Engineer: The target is a 4'-phosphopantetheinyl transferase family protein from Clostridium sp., with this sequence: MGKDLGITRLYFMKVNSIEERFNHWYNSVSDYRRDKVMKLRVYEDRVRSLASEVVLRMGLRDVGYKFDDLTIEYSDRGKPDFTKESLHYNLSHSGDYVLCGLSKYPIGVDIEKVRSINLKIIDRFYSIDEGEYLKGFLGEDKLREFFRIWSCKESYIKYTGEGLAAPLKSFSVDLMNNTVTREEVLLNCRLHIFELDGHMASSCYIGEGVELKEIVLE

The starting design is a 69-residue minibinder: MERIKRILDENPEGTEEFKKKISGMTDAEELAAAVYEFLRSVDFAGSSDVLLDVLEAAVELDEEAAANN

Predicted structure:
Amino acid sequence: MGKDLGITRLYFMKVNSIEERFNHWYNSVSDYRRDKVMKLRVYEDRVRSLASEVVLRMGLRDVGYKFDDLTIEYSDRGKPDFTKESLHYNLSHSGDYVLCGLSKYPIGVDIEKVRSINLKIIDRFYSIDEGEYLKGFLGEDKLREFFRIWSCKESYIKYTGEGLAAPLKSFSVDLMNNTVTREEVLLNCRLHIFELDGHMASSCYIGEGVELKEIVLE
Amino acid sequence: MERIKRILDENPEGTEEFKKKISGMTDAEELAAAVYEFLRSVDFAGSSDVLLDVLEAAVELDEEAAANN
């Protein structure tokens, strides 16, 4: 059994790999997940919702757990985890991928398909340091760096479990050092940052490091 | 505001009461925080980048409010 999660485990999967055998996967997930999927009106949302539980099940299996033996519990602020097992997870999906993180410590993960967006968001919501960093880029390079930072900001927020209680401007992602600073204080979490074919992805984690694996469905 | 409401209509659980709550909001950061909390509370199945769509729409609301005052 490969428990121990002192090294953060990241798993990604192509969302549309579910579609070839949609009914198979639909019948293999929890009653809760089937109910959520059935109620969604948009096909792509159904696929994403289903894929989220599938990637979690596969990641859990890889580290030696069986999803059906676990109980999801929610923090006071609503973050789900496997508290009885001292096991943390986090999920994200965007575009073509779903991403899952597992750790014995709090964790956040995020993936973002790069696309056109109104970059006035930078002045309104990014920290001064992040804004200054982005001034060094133009055109498509600036857009990619924008999403790289955004992915990390989302990962940090999810890692904390506090949502947007603190303003987005109150903390700064440092892409040079893979760190987060809040009000001039360097935090002890770390960022792992990577790209998947037109997507920026990240994890905010504690511990010894990160192992990343693709889930390929049979 | 209408853009945000259209995004929320794709997740029908609990949306009508929430849409009423946000209808009077003019502050972009307050709006983004409210939407984030709601999406988390309903296990939102949409793309993770929906929050960026909300922030973009909130920037547009800021611009509209400034132009009208």
């Amino acid at each position: 059994m490969g428990k121990d999660l002192g090294i953060t485990r990241l798993y990604f999967m192509k969302v549309n790999s579910i579609e070839e055998r949609f009914n198979h996967w639909y019948n293999s997930v929890s009653d809760y997940r089937r109910d959520k999927v059935m109620k969604l009106r948009v096909y792509e949302d159904r696929v994403r919702s289903l894929a989220s539980e599938v990637v979690l099940r596969m990641g859990l299996r890889d580290v030696g757990y069986k999803f059906d033996d676990l109980t999801i519990e929610y923090s006071d602020r609503g973050k789900p985890d496997f508290t009885k097992e001292s096991l943390h997870y986090n999920l994200s999906h965007s575009g073509d991928y779903v991403l899952c993180g597992l750790s014995k410590y709090p964790i956040g993960v995020d993936i973002e398909k790069v696309r056109s967006i109104n970059l006035k968001i930078i002045d309104r919501f990014y920290s001064i340091d992040e804004g200054e960093y982005l001034k060094g880029f133009l055109g498509e390079d600036k857009l990619r760096e924008f999403f790289r930072i955004w992915s990390c900001k989302e990962s940090y927020i999810k890692y904390t479990g506090e949502g947007l209680a603190a303003p987005l401007k109150s903390f700064s992602v440092d892409l040079m050092n893979n760190t987060v600073t809040r009000e001039e204080v360097l935090l002890n979490c770390r960022l792992h940052i990577f790209e998947l074919d037109g997507h920026m992805a990240s994890s905010c984690y504690i511990g010894e490091g990160v192992e990343l694996k693709e889930i390929v469905l049979e | 505001m209408e853009r945000i409401k259209r995004i929320l209509d794709e997740n029908p659980e609990g949306t009508e009461e929430f849409k009423k709550k946000i209808s009077g909001m003019t502050d972009a950061e307050e709006l983004a925080a409210a939407v984030y909390e709601f999406l988390r509370s309903v296990d939102f199945a949409g793309s993770s980048d929906v929050l960026l769509d909300v922030l973009e729409a909130a920037v547009e609301l800021d611009e509209e409010a400034a132009a009208n005052n």

How does it sit?

Analyst: Binder helix 4 lies across the target's Ile117, Phe125, Phe146, Phe147 and Trp150, with acidic side chains meeting nearby basic ones. Helix 3 and the following loop extend the interface, and helix 1 reaches target Arg41. Every structure and outcome here comes from a model's prediction of the interface, with nothing measured.

Engineer: Mutations always refer to the binder, and their contact partners to the target. The first round pairs Arg40Lys in helix 3 with Asp62Asn in helix 4. Arg40 hydrogen-bonds to the Arg77 backbone, and Asp62 forms a salt bridge with Arg124. What happens?

Analyst: Computed binding goes down. The pose shifts, Lys40 has no lasting contact, and Asn62 only hydrogen-bonds to Arg124. Either shorter reach or lost charge could be responsible.

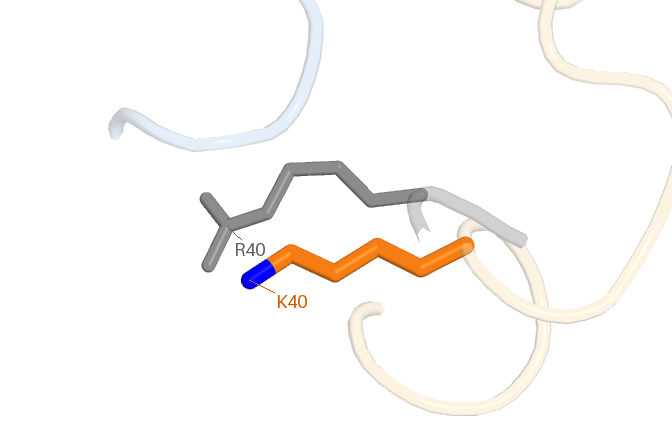
Arg40Lys, with the old binder overlaid on the new pose, the old side chain gray and the new orange; target residues, blue in close-ups, are too distant to appear. Each close-up shows one of several predicted models, with close polar atoms joined by dashes; the description keeps to bonds found in a majority of the models.

Engineer: What about Asp43Asn? This loop aspartate pairs with Arg33 and hydrogen-bonds to Tyr32 and Lys36.

Analyst: It scores below the start. Asn43 only grazes Tyr32 and Lys36, and the salt bridge is gone. The side chains are similar in size, so the charge probably matters.

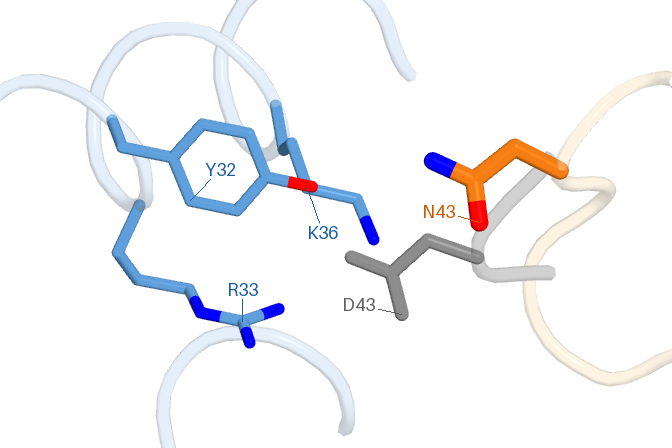
Asp43Asn beside target Tyr32, Arg33 and Lys36.

Engineer: And Ser47Lys with Leu52Lys? Ser47 sits loosely near His93, while Leu52 rests against Ile117, Phe146, Phe147 and Trp150.

Analyst: The predicted effect is strongly negative. Lys47 finds no stable partner. Lys52 pairs with Glu112 but lies near the positive Arg115, and burying a charge among hydrophobic residues is plausibly costly.

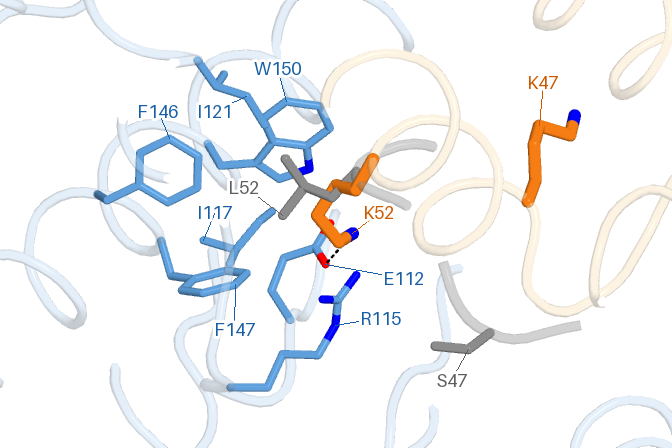
Leu52Lys and Ser47Lys, with target Glu112, Arg115, Ile117 and Trp150.

Engineer: Next come Glu37Leu, Gly46Tyr and Ser48Leu. Glu37 brushes Arg77 and Leu164, and the other two hydrogen-bond to His93.

Analyst: Computed binding is about unchanged, so the start remains the running best. Leu37 and Tyr46 make only glancing contact, while Leu48 lies against Glu154 and Lys158. New packing may offset the lost hydrogen bonds.

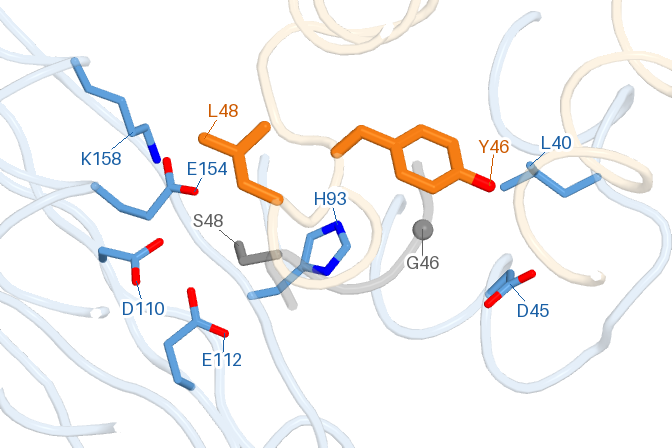
Ser48Leu and Gly46Tyr, with target Leu40, His93, Glu154 and Lys158.

Engineer: How do Tyr36Trp and Leu55Met fare? Tyr36 in helix 3 touches Ile157, Gly163 and Leu164, and Leu55 in helix 4 touches Phe125 and Trp150.

Analyst: Computed binding goes up, and both enter the running best. Trp36 reaches Trp150 and Glu154, while Met55 adds Ile121 and Leu168. A larger ring and a flexible chain may fill this mostly nonpolar surface better, though their contributions cannot be separated.

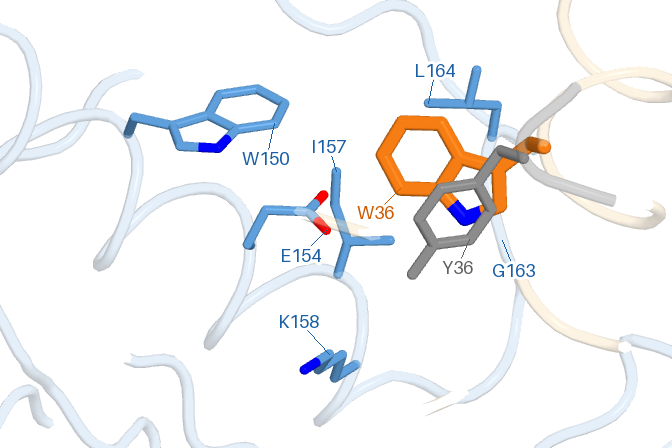
Tyr36Trp among target Trp150, Glu154, Ile157 and Leu164.

Engineer: On that design, what do Ser48Asp and Glu56Tyr do? Ser48 now hydrogen-bonds to Asp110 and Glu154. Glu56 lies against Ile117 and bonds to the Asn118 backbone.

Analyst: The pair scores far below the running best. In a shifted pose, Asp48 pairs with Lys158 but sits close to the acidic Asp110, and Tyr56 loses the backbone bond. Repulsion and the missing bond could both contribute.

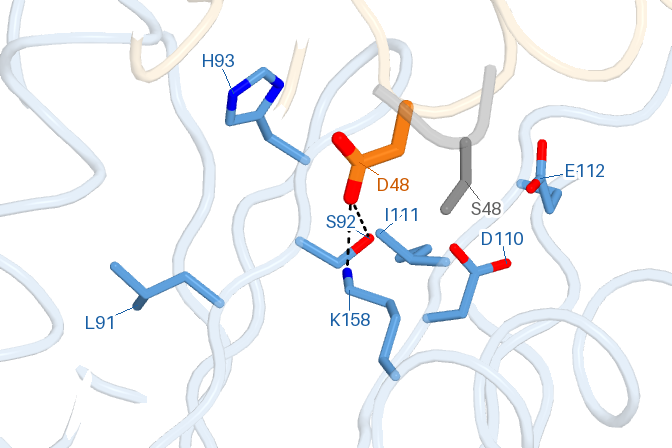
Ser48Asp near target Ser92, His93, Asp110 and Lys158.

Engineer: Then Arg3Leu with Ala45Phe? Arg3 sits near the like-charged Arg115. Ala45, in the loop, fits against Leu91 and Ser92 and bonds backbone to backbone with His93.

Analyst: By the model, this variant is much less likely to bind. Leu3 has no regular partner. Phe45 moves onto Pro80, Tyr89, Asn90 and Leu91 without the His93 bond, suggesting that its bulk disrupts the loop's fit along the strand.

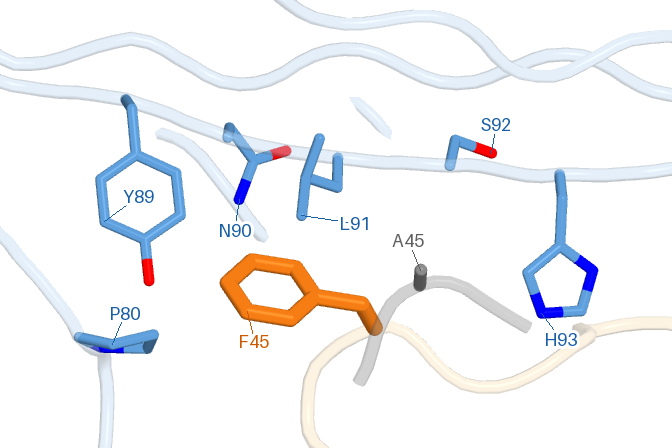
Ala45Phe with target Pro80 and Tyr89 through His93.

Engineer: What does Glu56Tyr do alone, replacing the glutamate beside Ile117 and Asn118?

Analyst: Computed binding goes down sharply. Tyr56 touches only Asn118, without the backbone hydrogen bond, which the carboxylate seems better placed to accept. The earlier drop therefore cannot be pinned on Ser48Asp.

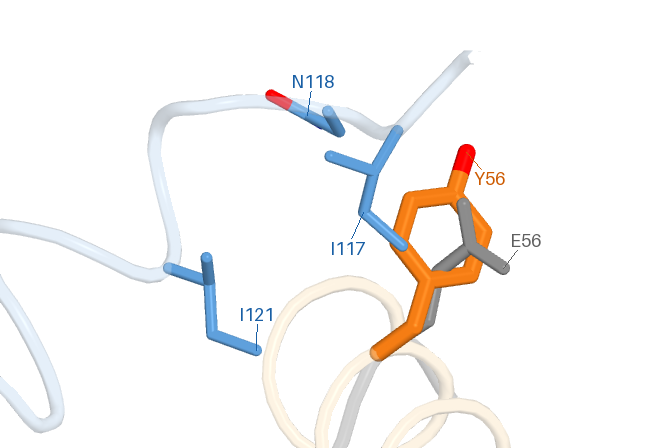
Glu56Tyr beside target Ile117, Asn118 and Ile121.

Engineer: This round has Asp53Ala and Glu63Leu. These helix 4 acids pair with Arg115 and Lys120, respectively.

Analyst: Together they are expected to hurt a great deal. Ala53 loses contact and Leu63 only skims Lys120. Both salt bridges vanish, suggesting that this basic edge of the target favors acidic partners.

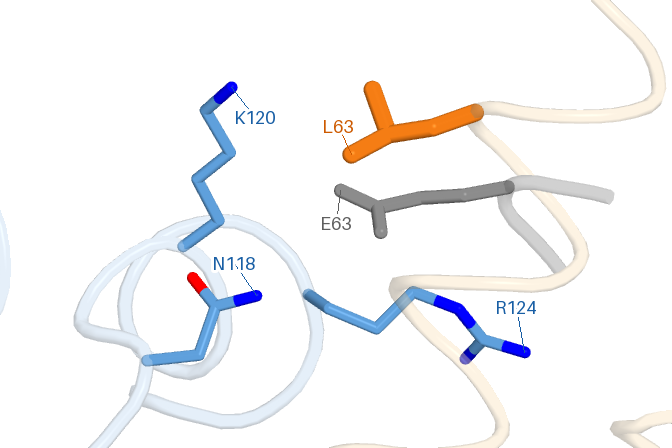
Glu63Leu with target Asn118, Lys120 and Arg124.

Engineer: How about Val42Ile, Leu52Phe and Glu60Asp? Val42's backbone bonds to Lys36, Leu52 occupies the hydrophobic patch around Phe147, and Glu60 hardly reaches Asn118.

Analyst: The predicted effect is negative. All three keep their partners, so their own contacts do not explain it. Elsewhere, binder Arg40 loses a salt bridge with Glu154, perhaps as the interface adjusts to extra bulk.

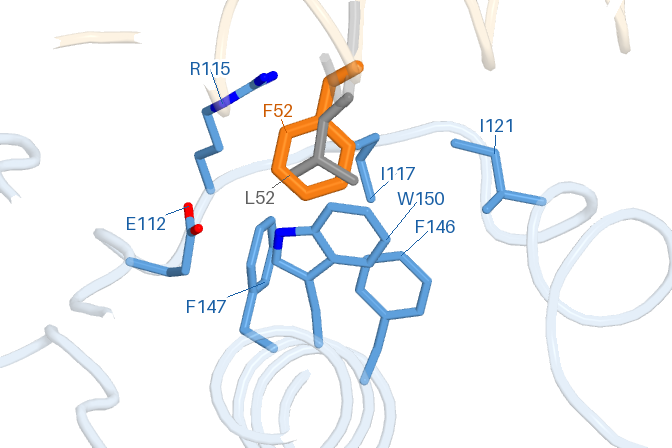
Leu52Phe among target Ile117, Phe146, Phe147 and Trp150.

Engineer: And Ser48Ala with Val59Pro? Ser48 bonds to Asp110 and Glu154, while Val59 rests on Lys120, Ile121 and Arg124.

Analyst: That scores far below the running best. Ala48 touches Glu154 but has no hydroxyl to offer, and Pro59 scarcely meets Arg124. Proline may distort helix 4, which would fit binder Glu63 also losing Lys120.

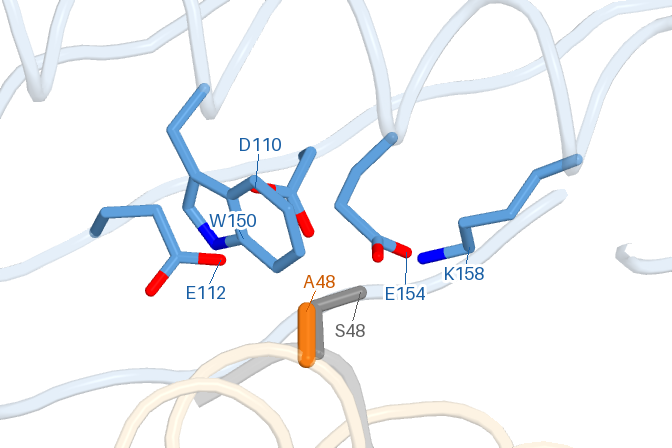
Ser48Ala near target Asp110, Glu112, Trp150 and Glu154.

Engineer: What happens with Pro12Val? This proline, in the loop after helix 1, has no consistent target contact.

Analyst: The predicted effect is positive, and Val12 is carried forward. It only brushes Lys39 and Arg41, but binder Asp9 and Asn11 gain backbone hydrogen bonds to Arg41, and Glu13 gains one to Lys39. Removing the proline ring probably lets the backbone align with that target loop.

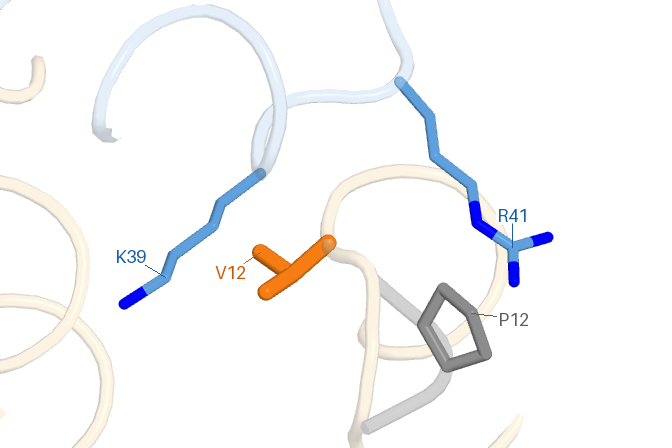
Pro12Val near target Lys39 and Arg41, with the old binder overlaid on the new pose.

Engineer: Next are Glu29Leu and Glu56Arg. Glu29 in helix 3 pairs with Arg124 and touches Phe125, and Glu56 still bonds to Asn118.

Analyst: Computed binding goes down steeply. Leu29 keeps Phe125 without the salt bridge, and Arg56 touches Asn118 without the hydrogen bond. Removing two acids and adding a positive charge likely suits this basic region poorly.

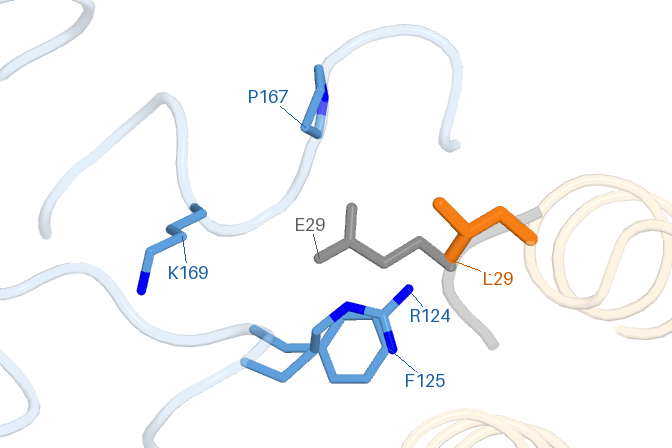
Glu29Leu with target Arg124, Phe125, Pro167 and Lys169.

Engineer: What of Asp27Ala, Leu52Glu and Glu56Asp? Loop residue Asp27 now pairs with Arg124, Leu52 sits in its hydrophobic patch, and Glu56 holds the Asn118 backbone.

Analyst: The model makes this design far less likely to bind. The pose shifts and Ala27 loses contact. Glu52 leaves the aromatic residues for Arg115 and Asn118, while Asp56 bonds to Asn118 but no longer touches Ile117. Vacating the patch is one plausible cause.

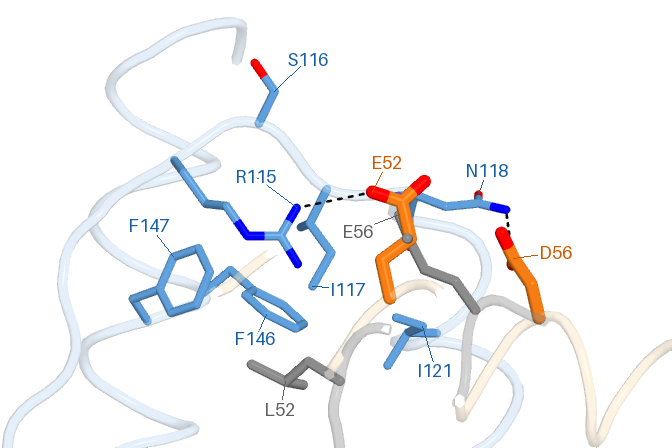
Leu52Glu and Glu56Asp, with target Arg115, Ile117, Asn118 and Phe147.

Engineer: And Glu10Phe with Leu51Ile? Glu10 lightly touches Arg41 and Val42, and Leu51 leans on Trp150.

Analyst: These mutations are expected to hurt. Phe10 makes little contact, and Ile51 keeps Trp150. Binder Asn11 and Glu13 lose their backbone bonds to the target, which may account for the decline.

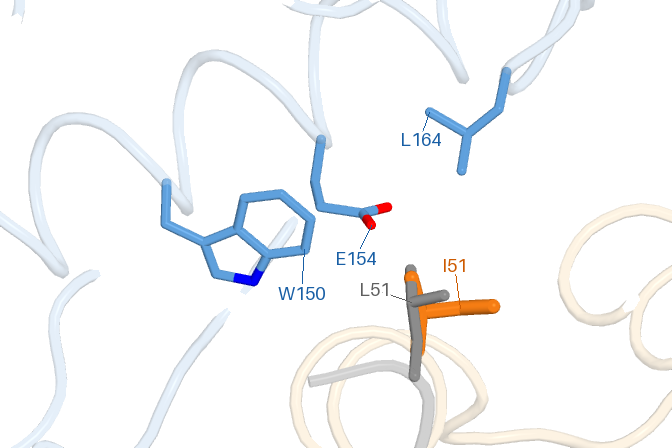
Leu51Ile beside target Trp150, Glu154 and Leu164.

Engineer: How does Asp27Glu with Ala32Leu compare? Asp27 has its salt bridge to Arg124, and Ala32 lies against Phe125.

Analyst: It scores below the running best. Leu32 keeps Phe125, but Glu27 loses Arg124, and binder Ala28 and Glu29 lose some packing. The longer side chains may keep the start of helix 3 from settling closely.

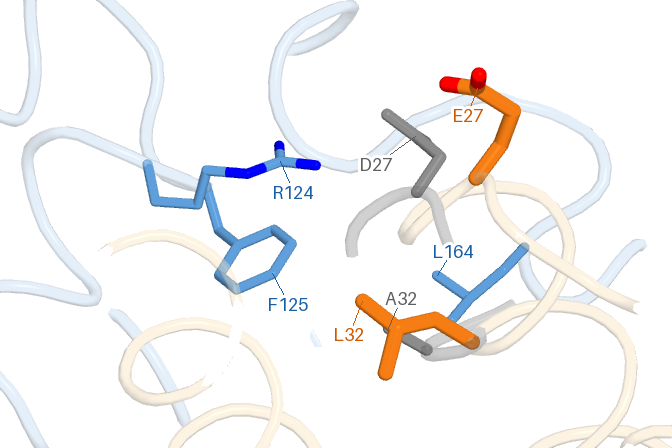
Ala32Leu and Asp27Glu, with target Arg124, Phe125 and Leu164.

Engineer: This round combines Phe18Ile, Gly46Met and Asp62Glu. Phe18 in helix 2 has no settled target contact, Gly46 grazes His93, and Asp62 pairs with Arg124.

Analyst: It scores above the running best and replaces it. Ile18 stays out of the interface, Met46 meets Leu40, and Glu62 lies along Arg124 while keeping the salt bridge. The added packing may help, though no single mutation can take the credit.

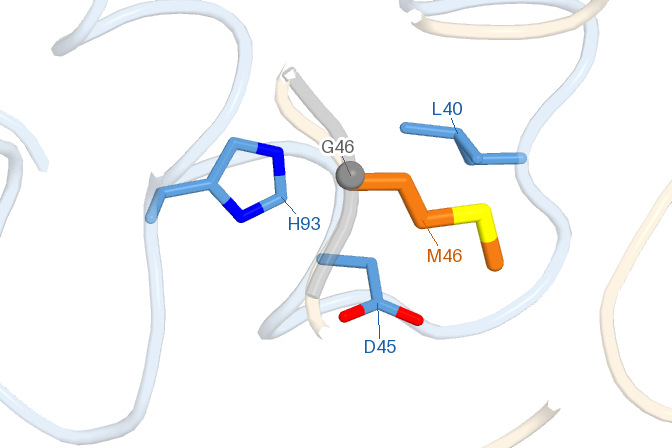
Gly46Met near target Leu40, Asp45 and His93.

Engineer: What about Val12Pro, Trp36Met and Glu62Asp? Val12 skims Lys39 through Arg41. Trp36 bonds to Glu154 and covers Ile157, Gly163 and Leu164, and Glu62 pairs with Arg124.

Analyst: Computed binding goes down a long way. Pro12 makes no lasting contact and the neighboring backbone bonds disappear. Met36 only brushes Leu164 and Leu168, and Asp62 keeps just the salt bridge. The proline result fits the earlier round, and losing the aromatic ring probably adds to the cost.

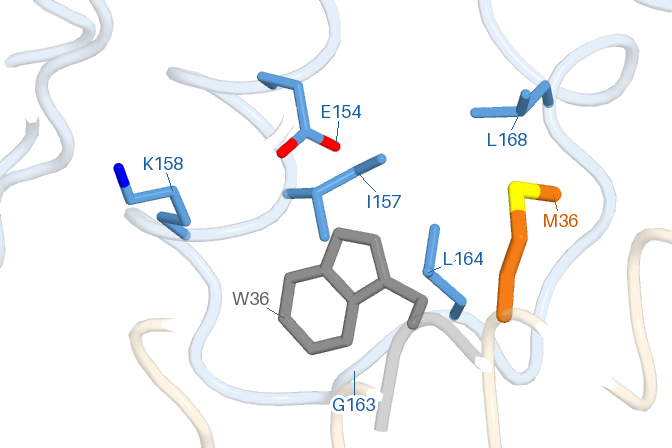
Trp36Met among target Glu154, Ile157, Leu164 and Leu168.

Engineer: Which design comes out best overall?

Analyst: The one carrying Pro12Val, Phe18Ile, Tyr36Trp, Gly46Met, Leu55Met and Asp62Glu. Its computed binding is far above the start's, and its interface is predicted with confidence. Its sequence is: MERIKRILDENVEGTEEIKKKISGMTDAEELAAAVWEFLRSVDFAMSSDVLLDVMEAAVELEEEAAANN

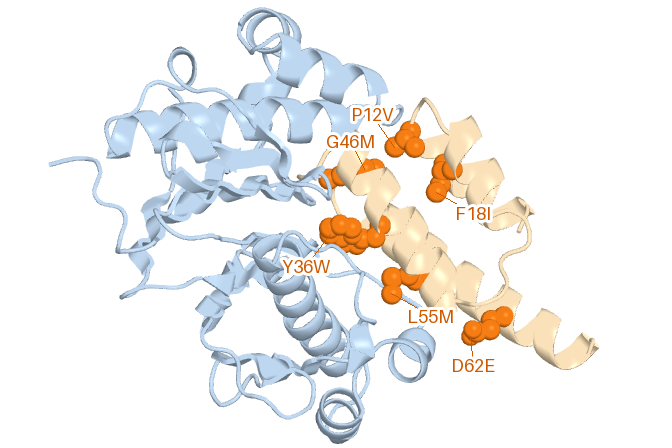
The final complex, with the target pale blue, the binder pale orange and side chains that differ from the start as orange spheres.

Engineer: So what does this target want from a binder?

Analyst: The predictions favor a hydrophobic center, with binder Leu51, Leu52 and Met55 around target Trp150, Val59 on Phe125, and a large aromatic at position 36 against Ile157 and Leu164. Around it they favor acids: binder Asp27, Glu29 and Glu62 facing Arg124, Asp53 facing Arg115, and Glu63 facing Lys120. In and just after the central loop, the favored design has a small residue at 45, methionine at 46 and serine at 48, though leucine there is tolerated in one combination.

Single mutations give the clearest evidence, favoring aspartate over asparagine at 43, glutamate over tyrosine at 56, and valine over proline at 12. Less certainly, because those mutations come in groups, the predictions argue against charge at 52, a bulky ring at 45, proline at 59, and stripping away the acids that face the target's basic edge.